Antibody recognition of a GTP pyrophosphokinase

The target is a GTP pyrophosphokinase from Pseudomonadota, and the sequence used here may represent one domain of the protein. The site consists of two largely helical stretches and their adjoining loops, where charged side chains mingle with a few hydrophobic ones.

Target sequence: MVLIEMALQRALSAYMGKVDKAGMPYILHPLRLMARFTDPFEQAVSLLHDVIEDSDTTAEDLLNEGFPEFVVEVVVILSRRRGESYADFIERICLNPLARKIKLADIEDNLNVLRLASLGESDLRRVSKYHQAWKRLSTFEAGQ

The binder is an antibody Fv, with this starting sequence: VH: QITLKESGPTLVKPTQTLTLTCTVSGFSVTLISVHWIRQPPGKALEWLGVISPDGDKAYNAAFMSRLTITKDNSKNQVVLTMNNMDPVDTATYYCARRDPDNIALAYWGQGTLVTVSS VL: DIQMTQSPSSLSASVGDRVTITCKASQDVGSFLAWYQQKPGKAPKLLIYDASDRYTGVPDRFSGSGYGTDFTFTISSLQPEDIATYFCQQSHRATRTFGQGTKLEIK

A model of the two together, with the target as the first chain:
């Protein structure tokens, strides 16, 4: 209970004033992801998954706010790094079961093109990228 | 230019621990996973394991009990440790990474032959 | 683990011949299959990825096809420099597995 409230407070702070590609408040995206899960840790990671990538929030900030170390570790995994190709990013996510689960939900939300007013060439390239990533993540099976 | 190079002992006695180092350049181990593969003389390639940029690991179940892969981000190195070596572990050991645009292992080190013998 | 079984284990052919090598996976691997060439004393060299896509710089006499469990690698017109051992490899799971190899020789 406290964990989810902490994550929501941080997500609101990080995303204040930001909009998605459809012009809607960005916070609605992590809220839709959170609503797909019932486990509090999955919900917290969903809320926080973009805060490092899309704001000034650091992993150290999250630790100092009292988030569990393993939650912060998964948020770091879900944060694309400078100089990292999208394909490389997806491959390292594959090796973490929780990161993989959250990224699948993230991609599925981003593939809902009905929220867009129109589909241009850049949207279609992004959809293609997401579809490739979804196929890799959804069929990946970690060995023993 | 992407390169990987294996280094370490070429002769190990039975029961000893093997330690091999993969030194990479042209990319960072903080961004790209590194794989270890071996090939016994005249036999098939055997995938040993992988370490991700985040330190997540996966190992071949056949070696899992005696295999450890670690890395040193500051040195851009990946280290293979295999305990309790046996003569059947004689093989050429490779490190490799995937292609930027697909999941195939496109970049391989030249390999290092490790002989396990009394 | 997913076992990869190649056929034949060796073959001998003449320059200009069409060569076909098959690879069978013990489980569905989708299109997550690669083909490698290995010459004695050298590391494997990637030829085909995603079952059918030719890697950069690979001559178009090399091709691959298949999906799921049954895969085929073809050299349309064998050249002298194609003497090598050829391996398939699946990456559907974290544990990557290789076929046992097909040794190709020129008559």
């Amino acid at each position: 209970m406290v964990l989810i409230e902490m994550a929501l407070q941080r997500a609101l702070s990080a995303y204040m004033g930001k909009v998605d590609k459809a012009g809607m408040p960005y916070i609605l995206h992590p809220l839709r992801l959170m609503a797909r899960f019932t486990d509090p840790f999955e919900q917290a990671v969903s809320l926080l998954h973009d805060v490092i990538e899309d704001s000034d929030t650091t992993a150290e900030d999250l630790l100092n706010e009292g988030f569990p170390e393993f939650v912060v570790e998964v948020v770091v995994i879900l944060s694309r790094r400078r100089g990292e190709s999208y394909a490389d990013f997806i491959e390292r996510i594959c090796l973490n079961p929780l990161a993989r689960k959250i990224k699948l939900a993230d991609i599925e939300d981003n593939l809902n093109v009905l929220r867009l007013a129109s589909l241009g060439e850049s949207d279609l390239r992004r959809v293609s990228k997401y579809h490739q990533a979804w196929k890799r993540l959804s069929t990946f099976e970690a060995g023993q | 230019q992407i390169t990987l190079k294996e280094s370490g002992p070429t002769l190990v006695k039975p029961t000893q621990t093997l330690t091999l180092t993969c030194t990479v350049s042209g990319f960072s181990v903080t961004l790209i996973s590194v794989h270890w593969i071996r090939q016994p003389p005249g036999k098939a390639l055997e995938w040993l394991g992988v370490i991700s940029p985040d330190g997540d690991k996966a190992y071949n179940a056949a070696f899992m009990s005696r295999l450890t892969i670690t890395k040193d981000n500051s040195k851009n190195q990946v280290v293979l440790t295999m305990n309790n070596m046996d003569p059947v572990d004689t093989a050429t050991y490779y490190c490799a990474r995937r292609d930027p645009d697909n999941i195939a292992l496109a970049y391989w080190g030249q390999g290092t032959l490790v002989t396990v013998s009394s | 683990d997913i076992q990869m079984t190649q056929s034949p284990s060796s073959l001998s052919a003449s320059v200009g011949d069409r060569v076909t090598i098959t690879c069978k996976a013990s489980q569905d691997v989708g299109s997550f299959l690669a083909w490698y060439q290995q010459k004695p004393g050298k590391a494997p060299k990637l030829l085909i990825y995603d079952a059918s896509d030719r890697y950069t710089g690979v001559p178009d006499r090399f091709s691959g096809s298949g999906y799921g469990t049954d895969f085929t690698f073809t050299i349309s017109s064998l050249q002298p420099e194609d003497i090598a051992t050829y391996f398939c490899q699946q990456s559907h799971r974290a544990t990557r597995t290789f076929g046992q190899g097909t040794k190709l020789e020129i008559k």

Residues are numbered sequentially along each chain. All the structures and binding effects described here are predictions, and none has been measured.

In the starting model, the heavy chain mainly covers the target from I77 to L95, while the light chain meets it from R136 to A142. Each round makes one substitution in the baseline, the best design so far, and compares the two.

Round 1 makes light R93I, in CDR-L3, and predicted binding is essentially unchanged. The arginine lies against target E141 and forms a salt bridge with it, whereas isoleucine keeps the contact without the charge. The ion pair therefore seems to contribute little, as is common when water competes for both partners. The starting design remains the baseline.

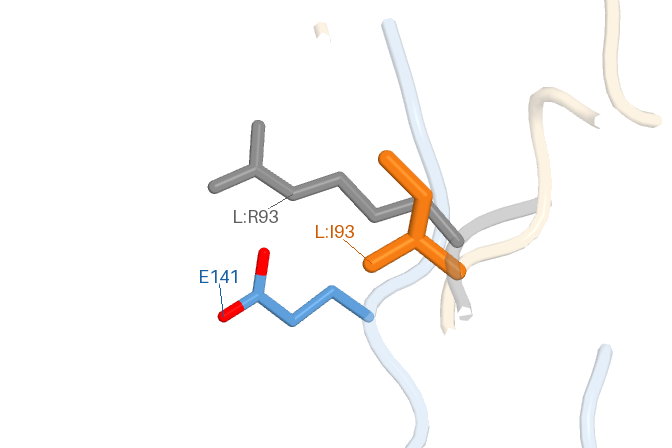
Light R93I beside target E141, with the old side chain in gray, the new one in orange and the target in blue. These views use one predicted model apiece and draw its polar contacts as dashes; a bond that most other predictions lack is treated as absent in the text.

In round 2, heavy I103P in CDR-H3 is predicted to boost binding. Isoleucine rests against target E91 and R136, and the more compact proline keeps only the contact with R136. Heavy R98 and light R96 each gain a salt bridge to target E91, although heavy R98 loses its packing against target D88. Removing bulk plausibly opens the glutamate to charged partners, and proline may also stiffen the loop. The substitution joins the baseline.

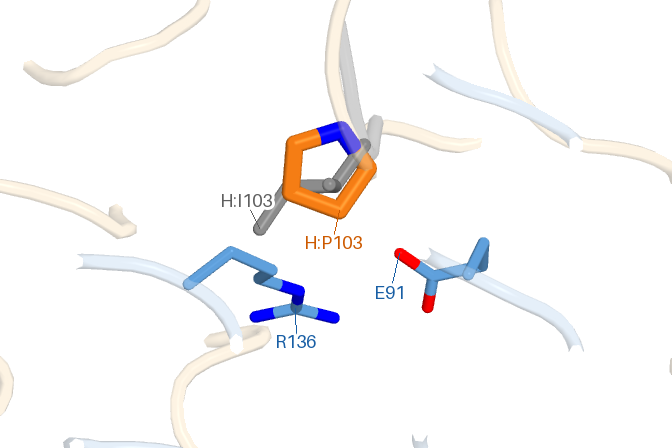
Heavy I103P with target E91 and R136.

Round 3 tests heavy D56N, in CDR-H2, and gives a predicted loss. Aspartate sits against target L95, while asparagine only grazes target E73, I77 and L95. The salt bridge from heavy R98 to target E91 also disappears. Since aspartate and asparagine are nearly the same size, the carboxylate may help to position this loop. Aspartate is retained.

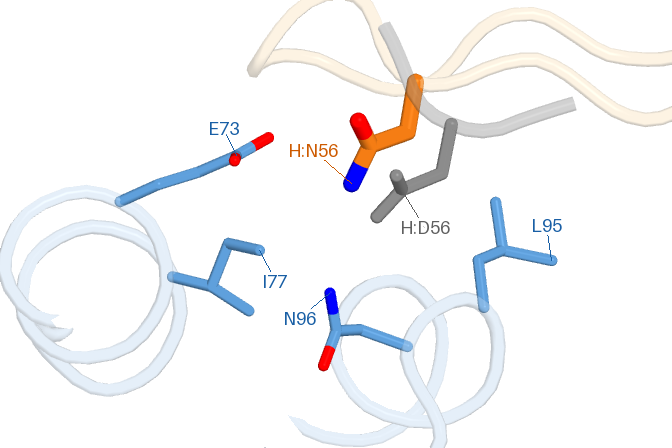
Heavy D56N among target E73, I77, L95 and N96.

Heavy S52R, in the same loop, brings a large predicted loss in round 4. Serine makes only slight contact with target R92 and L95. The variant cannot be placed reliably on the target, so its contacts are unknown, but a long, positive side chain would probably crowd this spot and repel target R92. The baseline keeps serine.

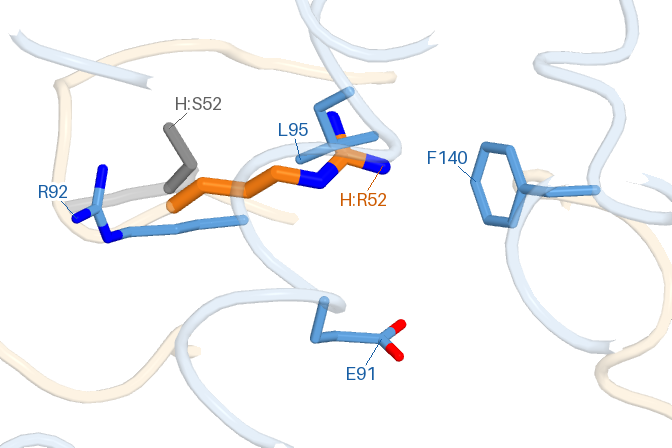
Heavy S52R laid onto the earlier design's pose, with target E91, R92, L95 and F140.

Round 5 introduces light R96P in CDR-L3, which is predicted to diminish binding. The arginine pairs with target E91, though it also lies near the like charge of target R136. Proline makes no consistent contact with the target, and two other interactions lapse: the salt bridge from heavy R98 to target E91 and the packing of heavy P103 against target R136. Arginine appears to be worth any repulsion it incurs, and proline may also distort the loop. The substitution is dropped.

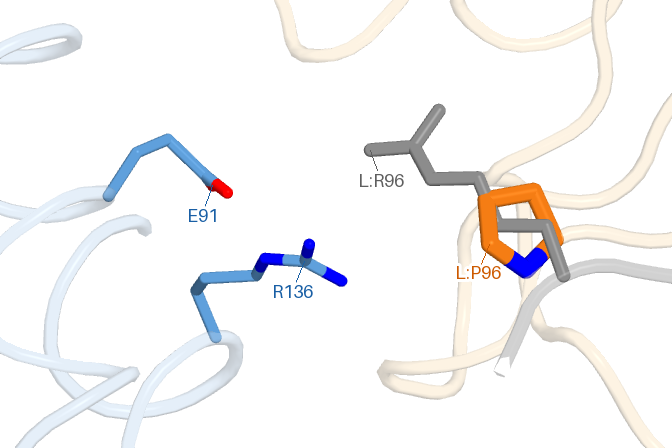
Light R96P with target E91 and R136.

With light S91P, also in CDR-L3, round 6 leaves predicted binding about where it was. Serine and proline both make a backbone hydrogen bond to target R136. The interaction belongs to the main chain, which probably explains why the exchange is tolerated. Serine stays in the baseline.

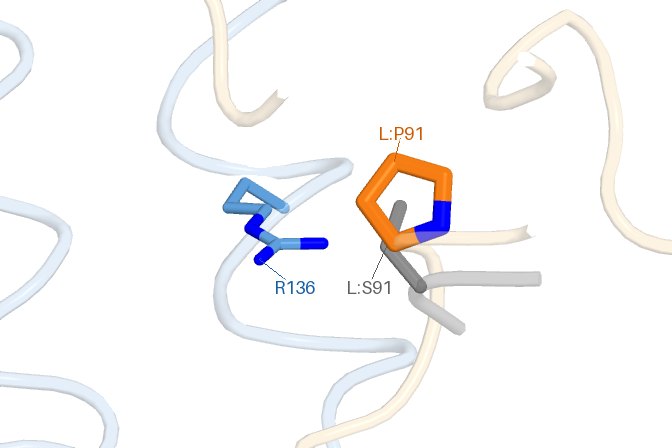
Light S91P beside target R136.

In round 7, heavy D54K in CDR-H2 is predicted to diminish binding sharply. Aspartate lies against target I77 and forms salt bridges with target R81 and R92. The lysine variant yields no dependable model of the complex. Charge reversal is the likely cause, since it removes the partner of both arginines and offers them another positive group. Aspartate is kept.

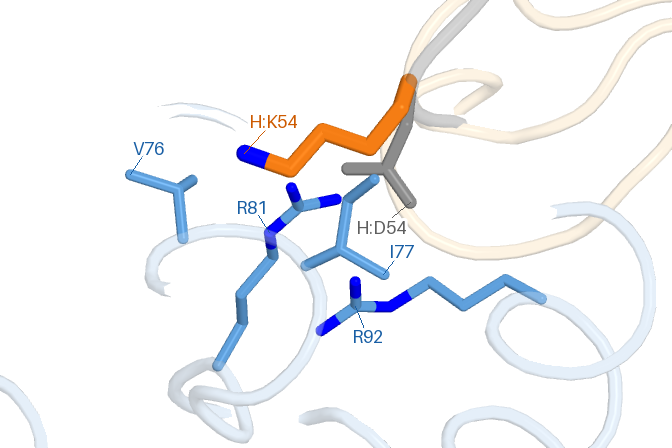
Heavy D54K laid onto the earlier design's pose, with target V76, I77, R81 and R92.

Round 8 makes heavy D56M, and the result is a large predicted loss. Because the aspartate touches target L95, a hydrophobic replacement might seem suitable, yet with methionine the binding arrangement becomes uncertain. Together with the asparagine result, this suggests a need for a short, acidic side chain, although the leucine contact does not explain why. The baseline is unchanged.

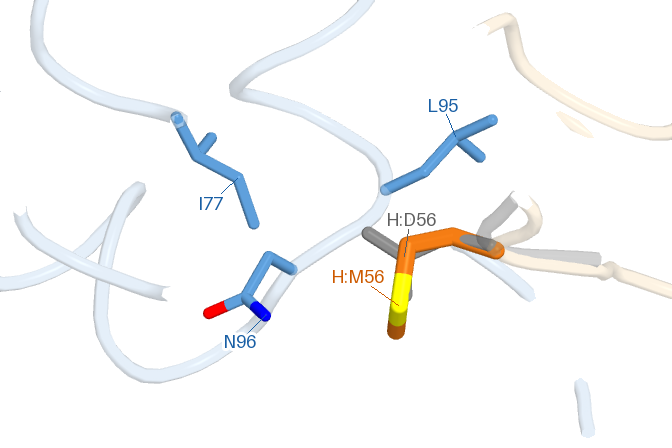
Heavy D56M with target I77, L95 and N96.

Heavy S52D gives a predicted loss in round 9. Aspartate presses against target R92 and L95, which serine only brushes, but forms no salt bridge with the arginine. The closer contact may not repay the cost of stripping water from a carboxylate. With both positive and negative replacements disfavored, a small, neutral residue seems to fit best, and serine remains.

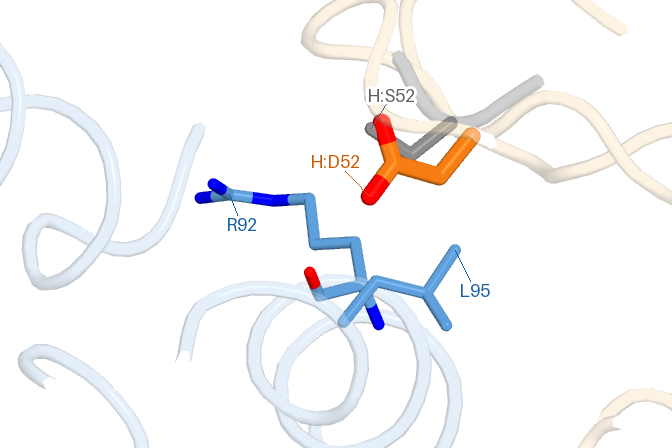
Heavy D52 from the S52D substitution, beside target R92 and L95.

Round 10 tries heavy R98V, in CDR-H3, with no appreciable change in predicted binding. Arginine lies along target A87 and E91 and forms salt bridges with target D88 and E91, while valine scarcely reaches either acid. Neighboring heavy R97 picks up a salt bridge to target D88, which may offset what is lost. Valine is not carried forward.

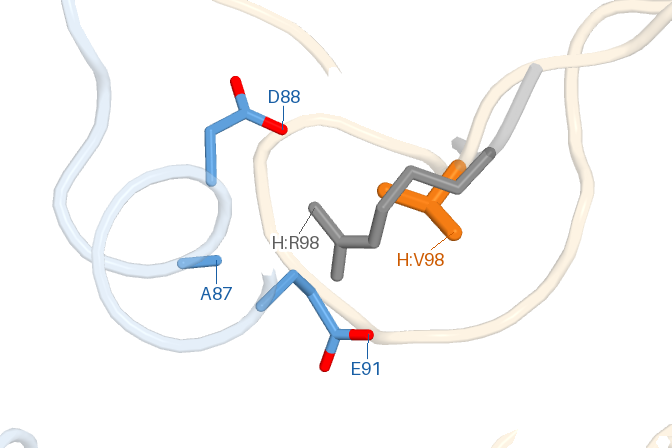
Heavy R98V with target A87, D88 and E91.

In round 11, heavy R98T produces a predicted gain. Threonine gives up the same packing and salt bridges, keeping only a glancing contact with target D88, and no new interaction appears elsewhere. The contacts do not account for the gain. One possibility is that a short, polar side chain costs less to immobilize than arginine and suits these acidic surroundings better than valine. It enters the baseline alongside heavy I103P.

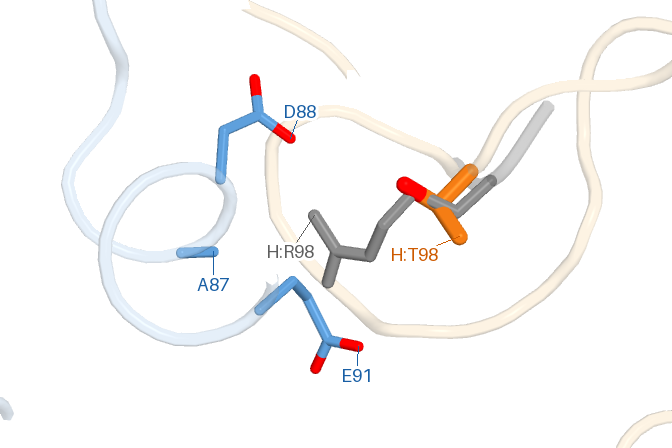
Heavy R98T with target A87, D88 and E91.

Light R96Q, the substitution in round 12, is predicted to diminish binding. Glutamine removes the positive charge near target R136, but it also forfeits the salt bridge to target E91 and finds no lasting contact of its own. Proline and glutamine share that loss despite their different shapes, which points to the ion pair as the useful feature. Arginine stays.

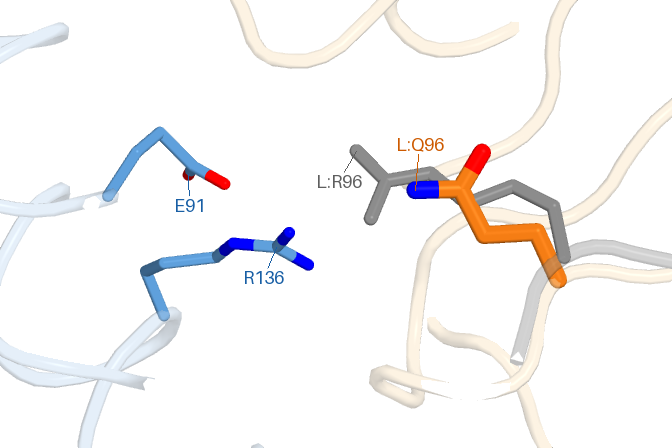
Light R96Q with target E91 and R136.

Round 13 places light A94I in CDR-L3, for a predicted loss. Alanine nestles against target F140 and A142, and its backbone forms a hydrogen bond with that of target E141. Isoleucine preserves all of this and also reaches target L95, so the contacts offer no clear reason for the result. The branched side chain may strain a fit that is already close. Alanine is retained.

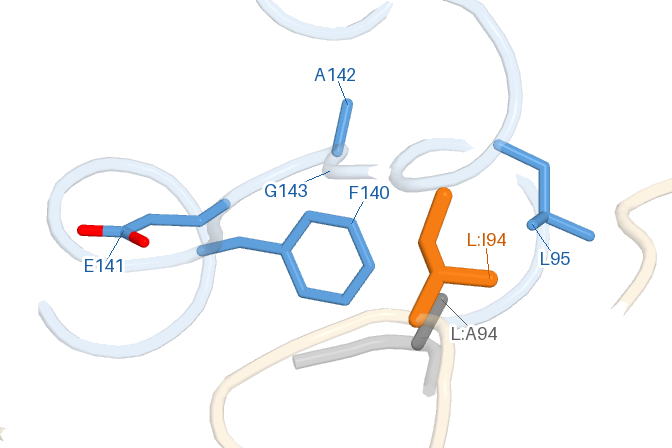
Light A94I among target L95, F140, E141, A142 and G143.

In round 14, light H92A in the same loop is predicted to boost binding. Histidine leans on target T139 and forms a hydrogen bond with its backbone, whereas alanine only skims target R136, T139 and F140. Sparser contact does not itself explain a gain, but removing the ring may let the loop settle more comfortably against the helix. The substitution is added to the baseline.

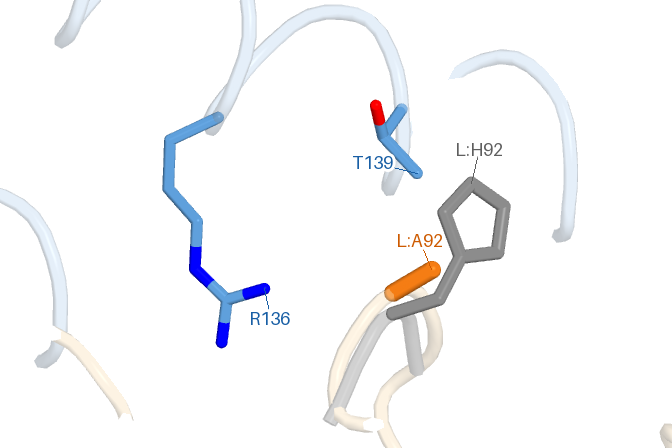
Light H92A beside target R136 and T139.

Round 15 applies light R93I to this baseline, and predicted binding holds about level. The arginine now rests against target G143, without its earlier salt bridge to target E141, and isoleucine makes the same contact. In neither setting does the charge appear necessary. The baseline keeps arginine.

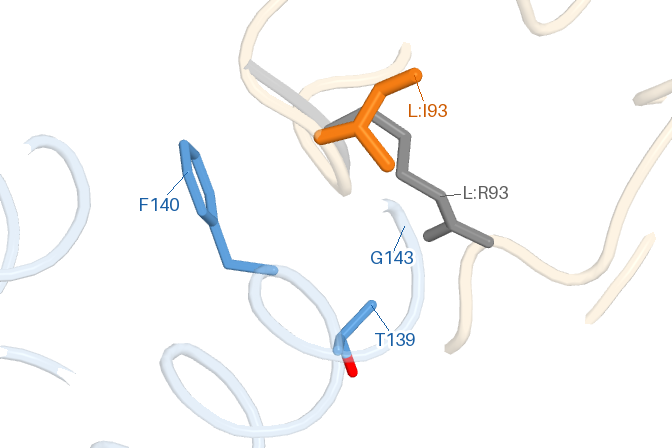
Light R93I with target T139, F140 and G143.

The best design of the series carries heavy I103P, heavy R98T and light H92A. It shows a large predicted gain over the start, and its interface is modelled with confidence.

Final sequence: VH: QITLKESGPTLVKPTQTLTLTCTVSGFSVTLISVHWIRQPPGKALEWLGVISPDGDKAYNAAFMSRLTITKDNSKNQVVLTMNNMDPVDTATYYCARTDPDNPALAYWGQGTLVTVSS VL: DIQMTQSPSSLSASVGDRVTITCKASQDVGSFLAWYQQKPGKAPKLLIYDASDRYTGVPDRFSGSGYGTDFTFTISSLQPEDIATYFCQQSARATRTFGQGTKLEIK

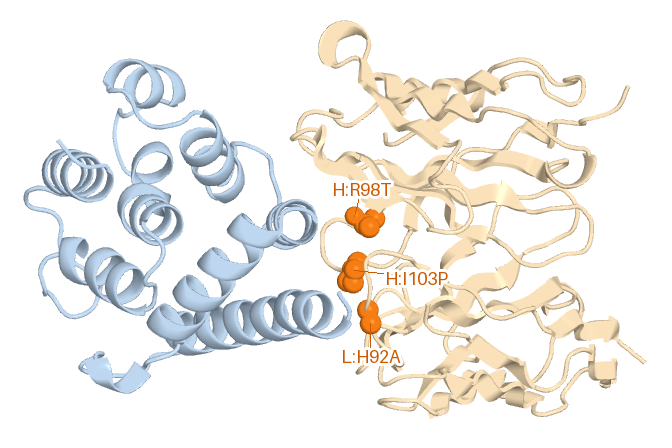
The whole final complex, with the target in pale blue, the binder in pale orange and the side chains that differ from the start as orange spheres.

Against this target, the predictions favor two charged anchors: aspartate at heavy 54, paired with target R81 and R92, and arginine at light 96, paired with target E91. They also favor aspartate at heavy 56 and a small, neutral serine at heavy 52, both near target L95. Around these, heavy T30, L31, I32, V50, P53 and P100 and light F32 contribute modelled contacts, though their preferences are untested.

Elsewhere the predictions lean toward compact side chains: proline at heavy 103 against target R136, threonine at heavy 98 near target D88, and alanine at light 92 and 94 near target F140. Light 91 tolerates proline, with its backbone hydrogen bond intact, and light 93 accepts either arginine or isoleucine. The changes to avoid, on these predictions, are reversing the charge at heavy 54, removing it at heavy 56 or light 96, putting a larger, charged residue at heavy 52, and adding bulk at light 94, even when that bulk makes an extra contact.